# Designing an antibody Fv against ribosomal protein L30

The site on 50S ribosomal protein L30 from Candidatus Woesearchaeota poses a problem of mixed chemistry. Isoleucine, leucine and methionine side chains lie among lysines, arginines and acidic residues, so a binder has to cover nonpolar surface while leaving nearby charges either paired or in water.

Target sequence: MTNEDVIADIRKGLKTDKMLIGRRRCIKQLKLGKLSKLFLAANCPADALEDIKHYSSMDSVEVVQLDIKNDELGMLCKRQHNISMLGIQK

Starting Fv: VH: QVQLQQSRAELARPGASVKMSCKASGYNFRILDVQWVKQRPGQALEWIGYIIALGGYTKNNQKFKDKATLTADKSSSTAYMQLSSLTSDDSAVYYCARDLKGFDYWGQGTTLTVSS VL: DIVLTQSPAILSVTPGDSVSLSCRASQSVGKDLHWYQQRSHESPRLLITYASTLASGIPSRFSGNGSGTDFTLNINSVETEDFGMYFCQQDYDLEYTFGGGTKLEIK

Computed backbone of the complex, before any changes:
Amino acid sequence: MTNEDVIADIRKGLKTDKMLIGRRRCIKQLKLGKLSKLFLAANCPADALEDIKHYSSMDSVEVVQLDIKNDELGMLCKRQHNISMLGIQK
Amino acid sequence: QVQLQQSRAELARPGASVKMSCKASGYNFRILDVQWVKQRPGQALEWIGYIIALGGYTKNNQKFKDKATLTADKSSSTAYMQLSSLTSDDSAVYYCARDLKGFDYWGQGTTLTVSS
Amino acid sequence: DIVLTQSPAILSVTPGDSVSLSCRASQSVGKDLHWYQQRSHESPRLLITYASTLASGIPSRFSGNGSGTDFTLNINSVETEDFGMYFCQQDYDLEYTFGGGTKLEIK
């Protein structure tokens, strides 16, 4: 689930202008059909998951469920805050 | 409390291989990069590569692609670097470091001497 | 590869002087530039992260500025413990590079 290829995608994406960090920005762009890929922390809130399920059924978005929690994902992204969700824009 | 303890100095002959270690404590070893850096006497720092123990992801400087192999053991919180086909150019101090927002904690260095 | 050029190579000063060390990148690295100090026979020590943020435990006489290609490390009122090597380092792309270093030595 969180393997070498997934980590590579996250690390490469963080160095581009296409990576979105955080639930609100990711869900906004998901609603607009502008995401190609979405990464979810293991403890992503249930109401966010419902939004993702709804809007991702309307568009071709790859959803990757991680096995690390939002504090660990924040550390992996080298941020000072928790991260529940990452998105890659089209 | 964050500590990176590196293995002892190594003396090796040309053509041999050496494997050095970097034992981490006081932080989440599994998630954060362990960086490796080379420094020959009186010379600048040279980036070798890093490993993230989670998933076994590595990234190497192209210069060291066939020279250095990076591995990690999550259960002992230890990163390893193996240097192969040693030459005198490999004589240097090798550092490991944690990378969070820059290399904020460094090991004490492992000196490798390659001589015939 | 992003090349970091540090100048001067050697800077000779008297304790109490204020100095600036330069690091120039061959292409923009945004603010993804860090500064390290290395005293003789010691491991490097992080001074400045992301161009201008002081690392934990570093005295306020150190400061950094710049973005893009031109970066400066400032040492206000050099102390005897500040003599040694200073390196800049970028982590903007997927491959990291260090500058060649500036030696800060006593005049």

All structures and binding effects described here are computed, and none has been measured. Binder residues carry HC (heavy chain) or LC (light chain), and unprefixed residues belong to the target. Numbering is sequential along each chain. Each trial applies script-chosen changes to the baseline, the best design so far.

## Trial 1: HC Y57G, HC T58L, LC D93E

In CDR-H2, HC Y57 rests against target E4, I7 and A8, while HC T58 grazes E4. LC D93 in CDR-L3 just reaches K15. With HC Y57G, HC T58L and LC D93E, predicted binding comes out far weaker than for the baseline.

The variant has no reliable pose and is dropped. Removing the aromatic ring from the target helix is a plausible cause, though that change is not tested alone.

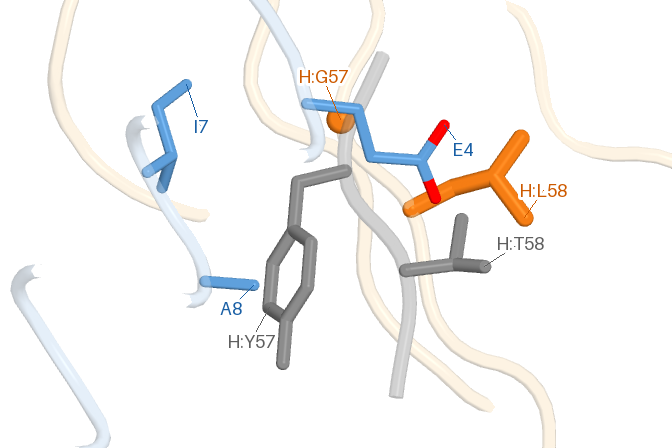
HC Y57G and HC T58L near target E4, I7 and A8, with old side chains gray, new ones orange and target residues blue. Dashes in these pictures mark polar contacts in a single prediction; the discussion ignores those that don't recur across predictions.

## Trial 2: HC Y50F, HC G55N

Both CDR-H2 residues make light contact, HC Y50 with target R11 and HC G55 with T2, N3, E4 and I7. The predicted effect of HC Y50F with HC G55N is strongly unfavorable for binding.

No dependable complex emerges, and the baseline stays. Asparagine may not fit where glycine approaches the target, or the tyrosine hydroxyl may matter.

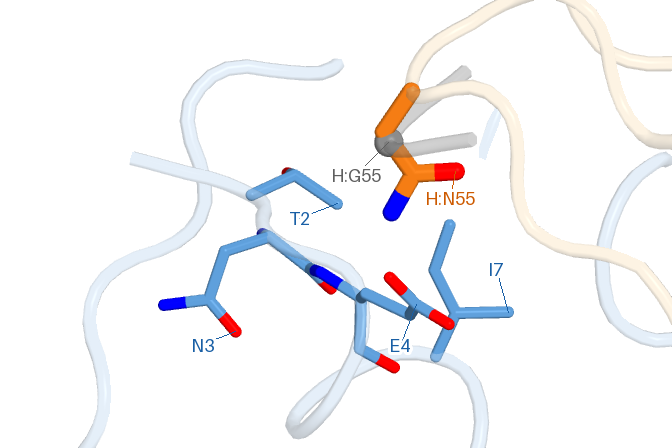
HC G55N beside target T2, N3, E4 and I7.

## Trial 3: HC I31N, LC L94F

HC I31 in CDR-H1 sits against target E72, M75 and L76, and LC L94 in CDR-L3 against K12. In this binder, HC I31N with LC L94F sharply reduces modelled binding.

The pose becomes uncertain, and neither change is kept. A polar amide probably suits the methionine and leucine surface poorly, although the bulkier phenylalanine could also contribute.

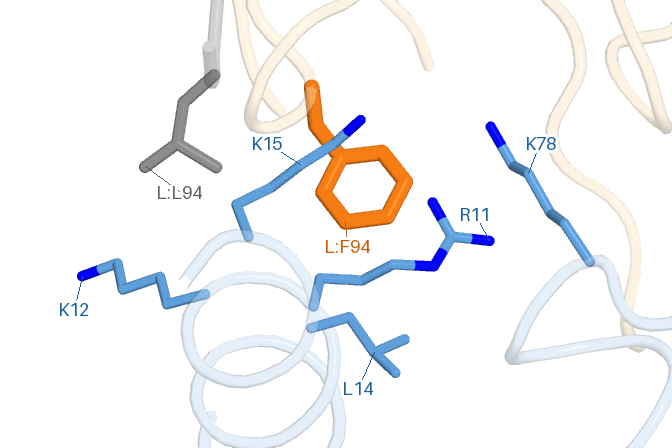
LC L94F overlaid on the earlier pose, with target R11, K12, L14, K15 and K78.

## Trial 4: HC K101R, LC L94E

HC K101 in CDR-H3 lies against target Q80, and LC L94 against K12. When you put HC K101R and LC L94E into the binder, predicted affinity rises. Both enter the baseline.

HC R101 keeps the Q80 contact, LC E94 brushes R11 and K15, and LC D32 loses its salt bridge to K15. The gain may reflect arginine's broader charged group or an acid placed near basic residues, but the contacts do not settle it.

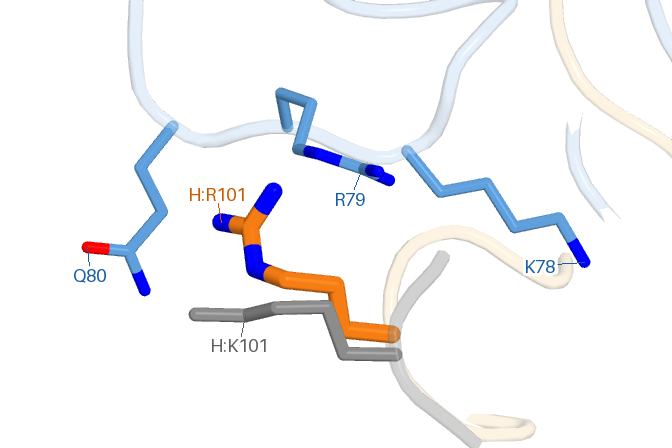
HC K101R with target K78, R79 and Q80.

## Trial 5: HC D33R, HC G55Y

HC D33 in CDR-H1 forms salt bridges with target R11 and K78. HC G55 now shares a backbone-to-backbone hydrogen bond with E4. When HC D33R and HC G55Y are introduced, the modelled complex is much weaker.

The variant cannot be placed reliably and is discarded. Arginine likely repels the two positive partners of the aspartate, and tyrosine may crowd a close backbone approach.

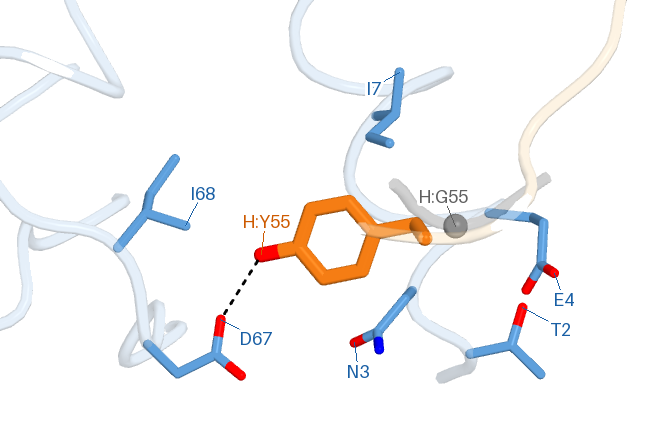
HC G55Y among target T2, N3, E4, I7, D67 and I68.

## Trial 6: HC D33T, HC Y57A

HC D33 pairs with target R11 and K78, while HC Y57 covers E4, I7 and A8. With HC D33T and HC Y57A, computed binding comes out far below that of the baseline, which stands.

There is no trustworthy pose to inspect. The lost charge, the lost ring or both could be responsible.

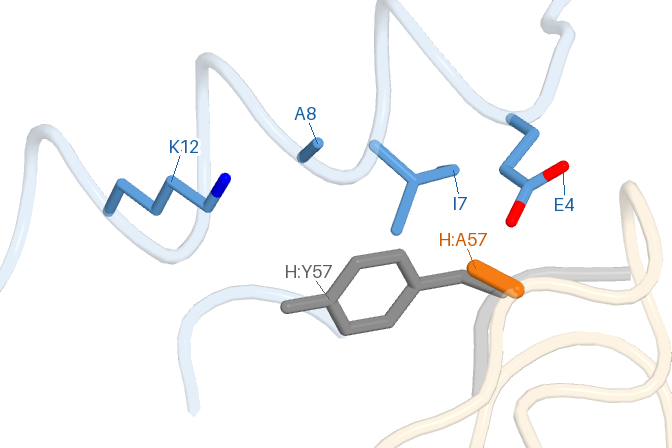
HC Y57A overlaid on the earlier pose, with target E4, I7, A8 and K12.

## Trial 7: HC N28G, HC G56T, HC D99M

HC N28 in CDR-H1 hydrogen-bonds to target E72, HC G56 in CDR-H2 grazes E4, and HC D99 in CDR-H3 forms a salt bridge with K78. The expected effect of HC N28G, HC G56T and HC D99M on binding is strongly unfavorable, so none is kept.

HC G28, HC T56 and HC M99 only skim M75, E4 and K78, respectively. CDR-H2 also loses packing against L76, I68 and E4. Removing two polar links and loosening this loop probably outweighs a new salt bridge from LC E94 to R11.

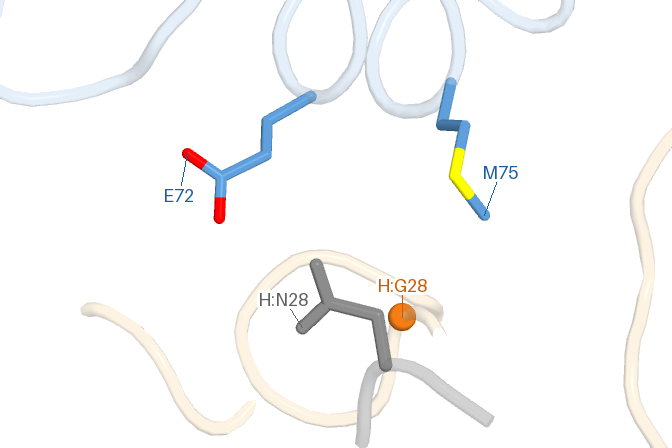
HC N28G near target E72 and M75.

## Trial 8: LC D91M, LC D93G

In CDR-L3, LC D91 hydrogen-bonds through its backbone to target K15, and LC D93 has no lasting contact. In this binder, LC D91M with LC D93G boosts predicted binding. Both carry forward.

LC M91 retains the backbone bond, LC G93 adds another to K15, and the HC D99 backbone gains one to K78. Glycine may let the loop turn its backbone toward the lysine, though the two changes are not separated.

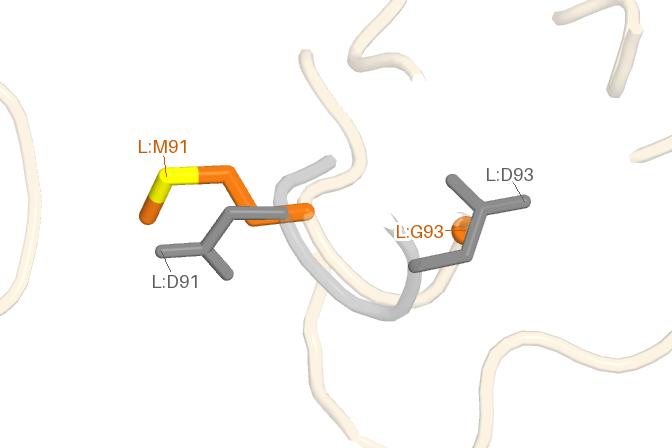
LC D91M and LC D93G, with no target residue near enough to draw.

## Trial 9: HC L54F, LC Y92A

HC L54 in CDR-H2 nestles against target T2, I7 and I68. LC Y92 in CDR-L3 bonds to K15 through its backbone. When you put HC L54F and LC Y92A into the binder, computed affinity falls steeply, and the baseline is retained.

No convincing pose results, so contacts cannot explain the loss or assign it to either change.

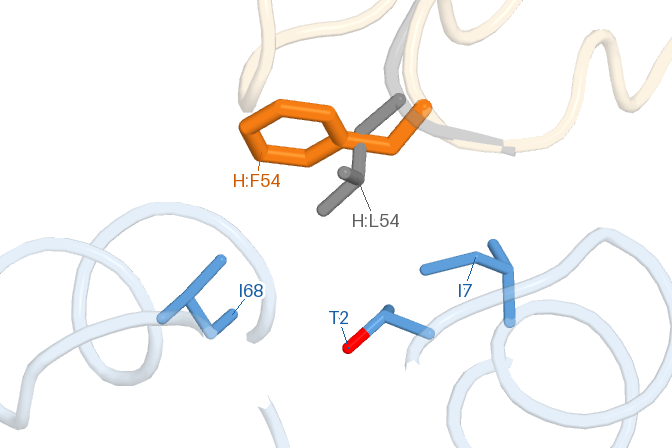
HC L54F overlaid on the earlier pose, with target T2, I7 and I68.

## Trial 10: HC N28S, HC L32W

In CDR-H1, HC N28 hydrogen-bonds to target E72 and HC L32 leans on M75. When HC N28S and HC L32W are introduced, the predicted complex is far weaker.

Its geometry is unresolved, and both changes are dropped. Tryptophan may be too large for the space beside M75, and serine may be too short to reach E72.

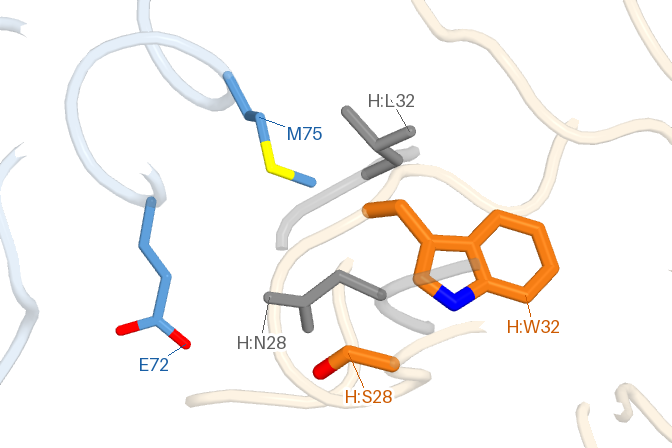
HC N28S and HC L32W with target E72 and M75.

## Trial 11: HC V34T, HC F103I, LC Y92A

HC V34 in CDR-H1 and HC F103 in CDR-H3 make no persistent target contact, while the LC Y92 backbone bonds to K15. With HC V34T, HC F103I and LC Y92A, predicted binding comes out stronger than for the baseline. All three are kept.

LC A92 preserves the backbone bond, which evidently needs no ring. K78 gains a hydrogen bond from LC Y96 and loses the one to the HC D99 backbone. The HC changes may act indirectly by adjusting the loops. LC Y92A also appears in trial 9, so its company seems to matter.

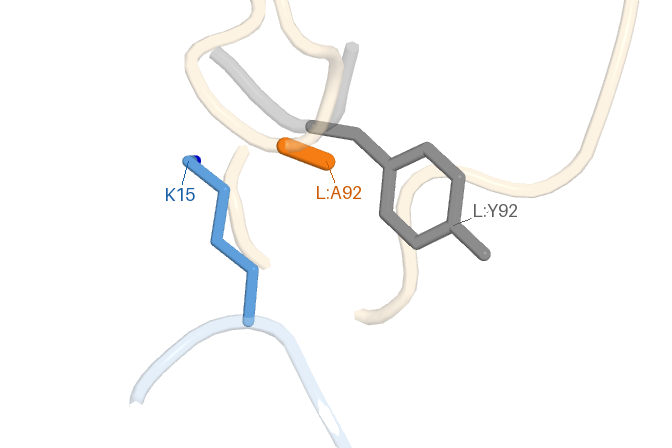
LC Y92A beside target K15.

## Trial 12: HC L32F, HC Y50Q, LC Y96Q

HC L32 contacts target M75, HC Y50 now hydrogen-bonds to R11, and LC Y96 in CDR-L3 does the same to K78. The computed effect of HC L32F, HC Y50Q and LC Y96Q is highly unfavorable for binding.

The variant lacks a credible pose and is set aside. Glutamine can hydrogen-bond but may lack tyrosine's reach and rigidity. As in trial 10, an aromatic replacement for HC L32 could also cause crowding.

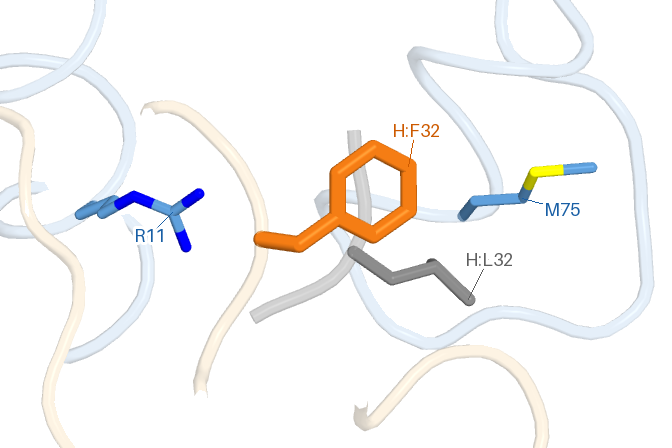
HC L32F with target R11 and M75.

## Trial 13: HC R30I, HC R101N

HC R30 in CDR-H1 forms a salt bridge with target E72. HC R101 lies along K78, R79 and Q80 and hydrogen-bonds to the R79 backbone. In this binder, HC R30I with HC R101N reduces expected binding, so both arginines stay.

HC I30 makes no stable contact, HC N101 only grazes K78 and Q80, and HC N28 loses its bond to E72. The shorter, uncharged replacements probably cannot maintain these polar links.

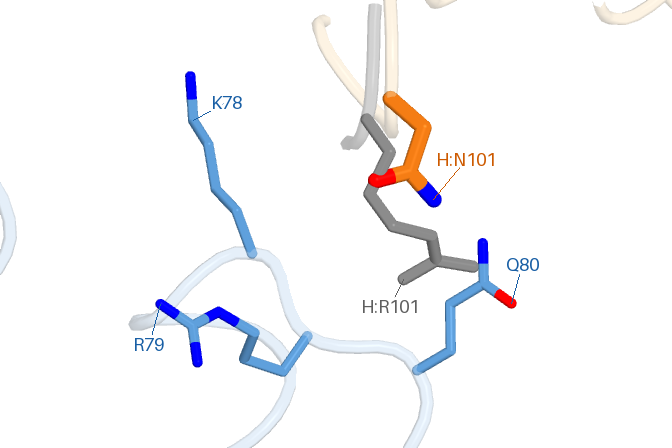
HC R101N near target K78, R79 and Q80.

## Trial 14: HC L54F, HC L100N

HC L54 touches target T2, I7 and I68, and HC L100 in CDR-H3 rests on M75. When you put HC L54F and HC L100N into the binder, modelled affinity rises. Both join the baseline.

HC F54 spreads over N3, I7, D67 and I68, while HC N100 has no sustained contact. HC R101 gains a bond to the K78 backbone, but HC D33 loses its K78 salt bridge and HC I52 its contact with R11. The ring may cover this patch better, although its opposite outcome in trial 9 suggests a dependence on the surrounding sequence.

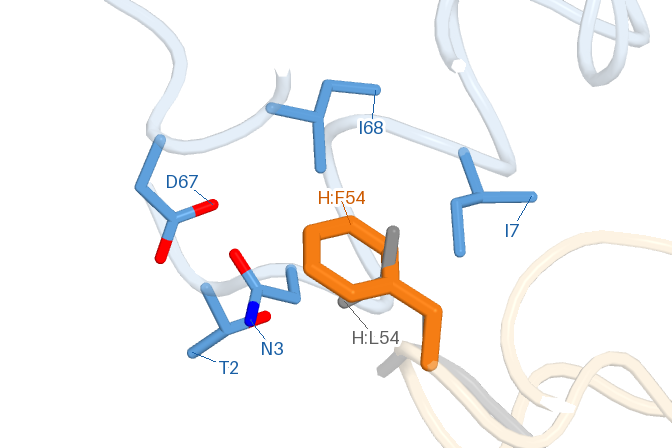
HC L54F with target T2, N3, I7, D67 and I68.

## Trial 15: HC D33E, HC F54I

HC D33 pairs with target R11, and HC F54 covers N3, I7, D67 and I68. When HC D33E and HC F54I are introduced, the predicted complex is about as tight as before, and the baseline is unchanged.

HC E33 bridges both R11 and K78, HC I54 rests on T2, and HC I31 picks up I68. The longer acid may make up for the lost ring, or both changes may be nearly neutral.

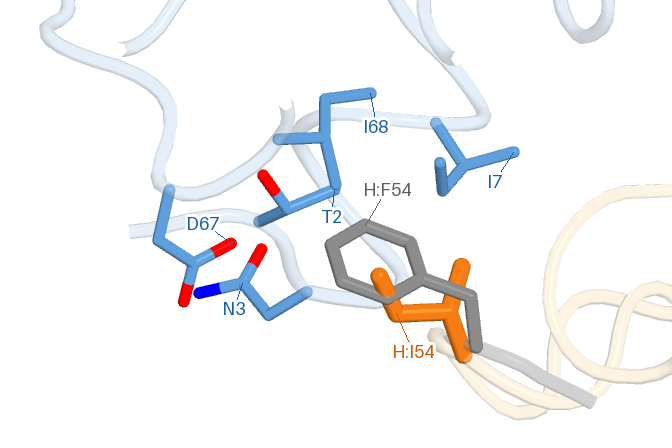
HC F54I with target T2, N3, I7, D67 and I68.

## The final design

The best design comes from trial 14 and is predicted to bind far better than the start, with a confidently modelled interface. It carries HC V34T, HC L54F, HC L100N, HC K101R and HC F103I, plus LC D91M, LC Y92A, LC D93G and LC L94E.

Final Fv: VH: QVQLQQSRAELARPGASVKMSCKASGYNFRILDTQWVKQRPGQALEWIGYIIAFGGYTKNNQKFKDKATLTADKSSSTAYMQLSSLTSDDSAVYYCARDNRGIDYWGQGTTLTVSS VL: DIVLTQSPAILSVTPGDSVSLSCRASQSVGKDLHWYQQRSHESPRLLITYASTLASGIPSRFSGNGSGTDFTLNINSVETEDFGMYFCQQMAGEEYTFGGGTKLEIK

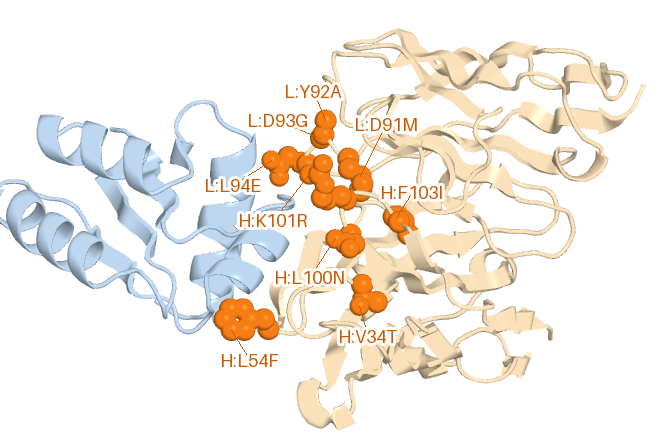
The whole final complex, with the target pale blue, the binder pale orange and side chains that differ from the start as orange spheres.

## What this target wants from a binder

The predictions favor nonpolar cover on two neighboring patches. Aliphatic HC I31 and HC L32 meet the surface around target M75, while HC I52 spans L76 and I7. Aromatic HC F54 and HC Y57 cover the region around I7, though isoleucine can replace HC F54 when paired with HC D33E.

They also favor partners for the target's charges. Acids at HC 33 and HC 99 pair with R11 and K78, supported by HC Y50 and LC Y96. HC N28 and HC R30 engage E72, and HC R101 reaches the loop from K78 to Q80. LC 91 to 93 hold K15 through their backbone, so loop shape probably matters more there than side-chain charge.

The predictions disfavor designs that remove or reverse the HC acids, shorten the two arginines, shrink HC Y57, make HC I31 polar, replace the hydrogen-bonding tyrosines, or enlarge HC G55 or HC L32. Every trial combines changes, so each single-position preference remains an inference.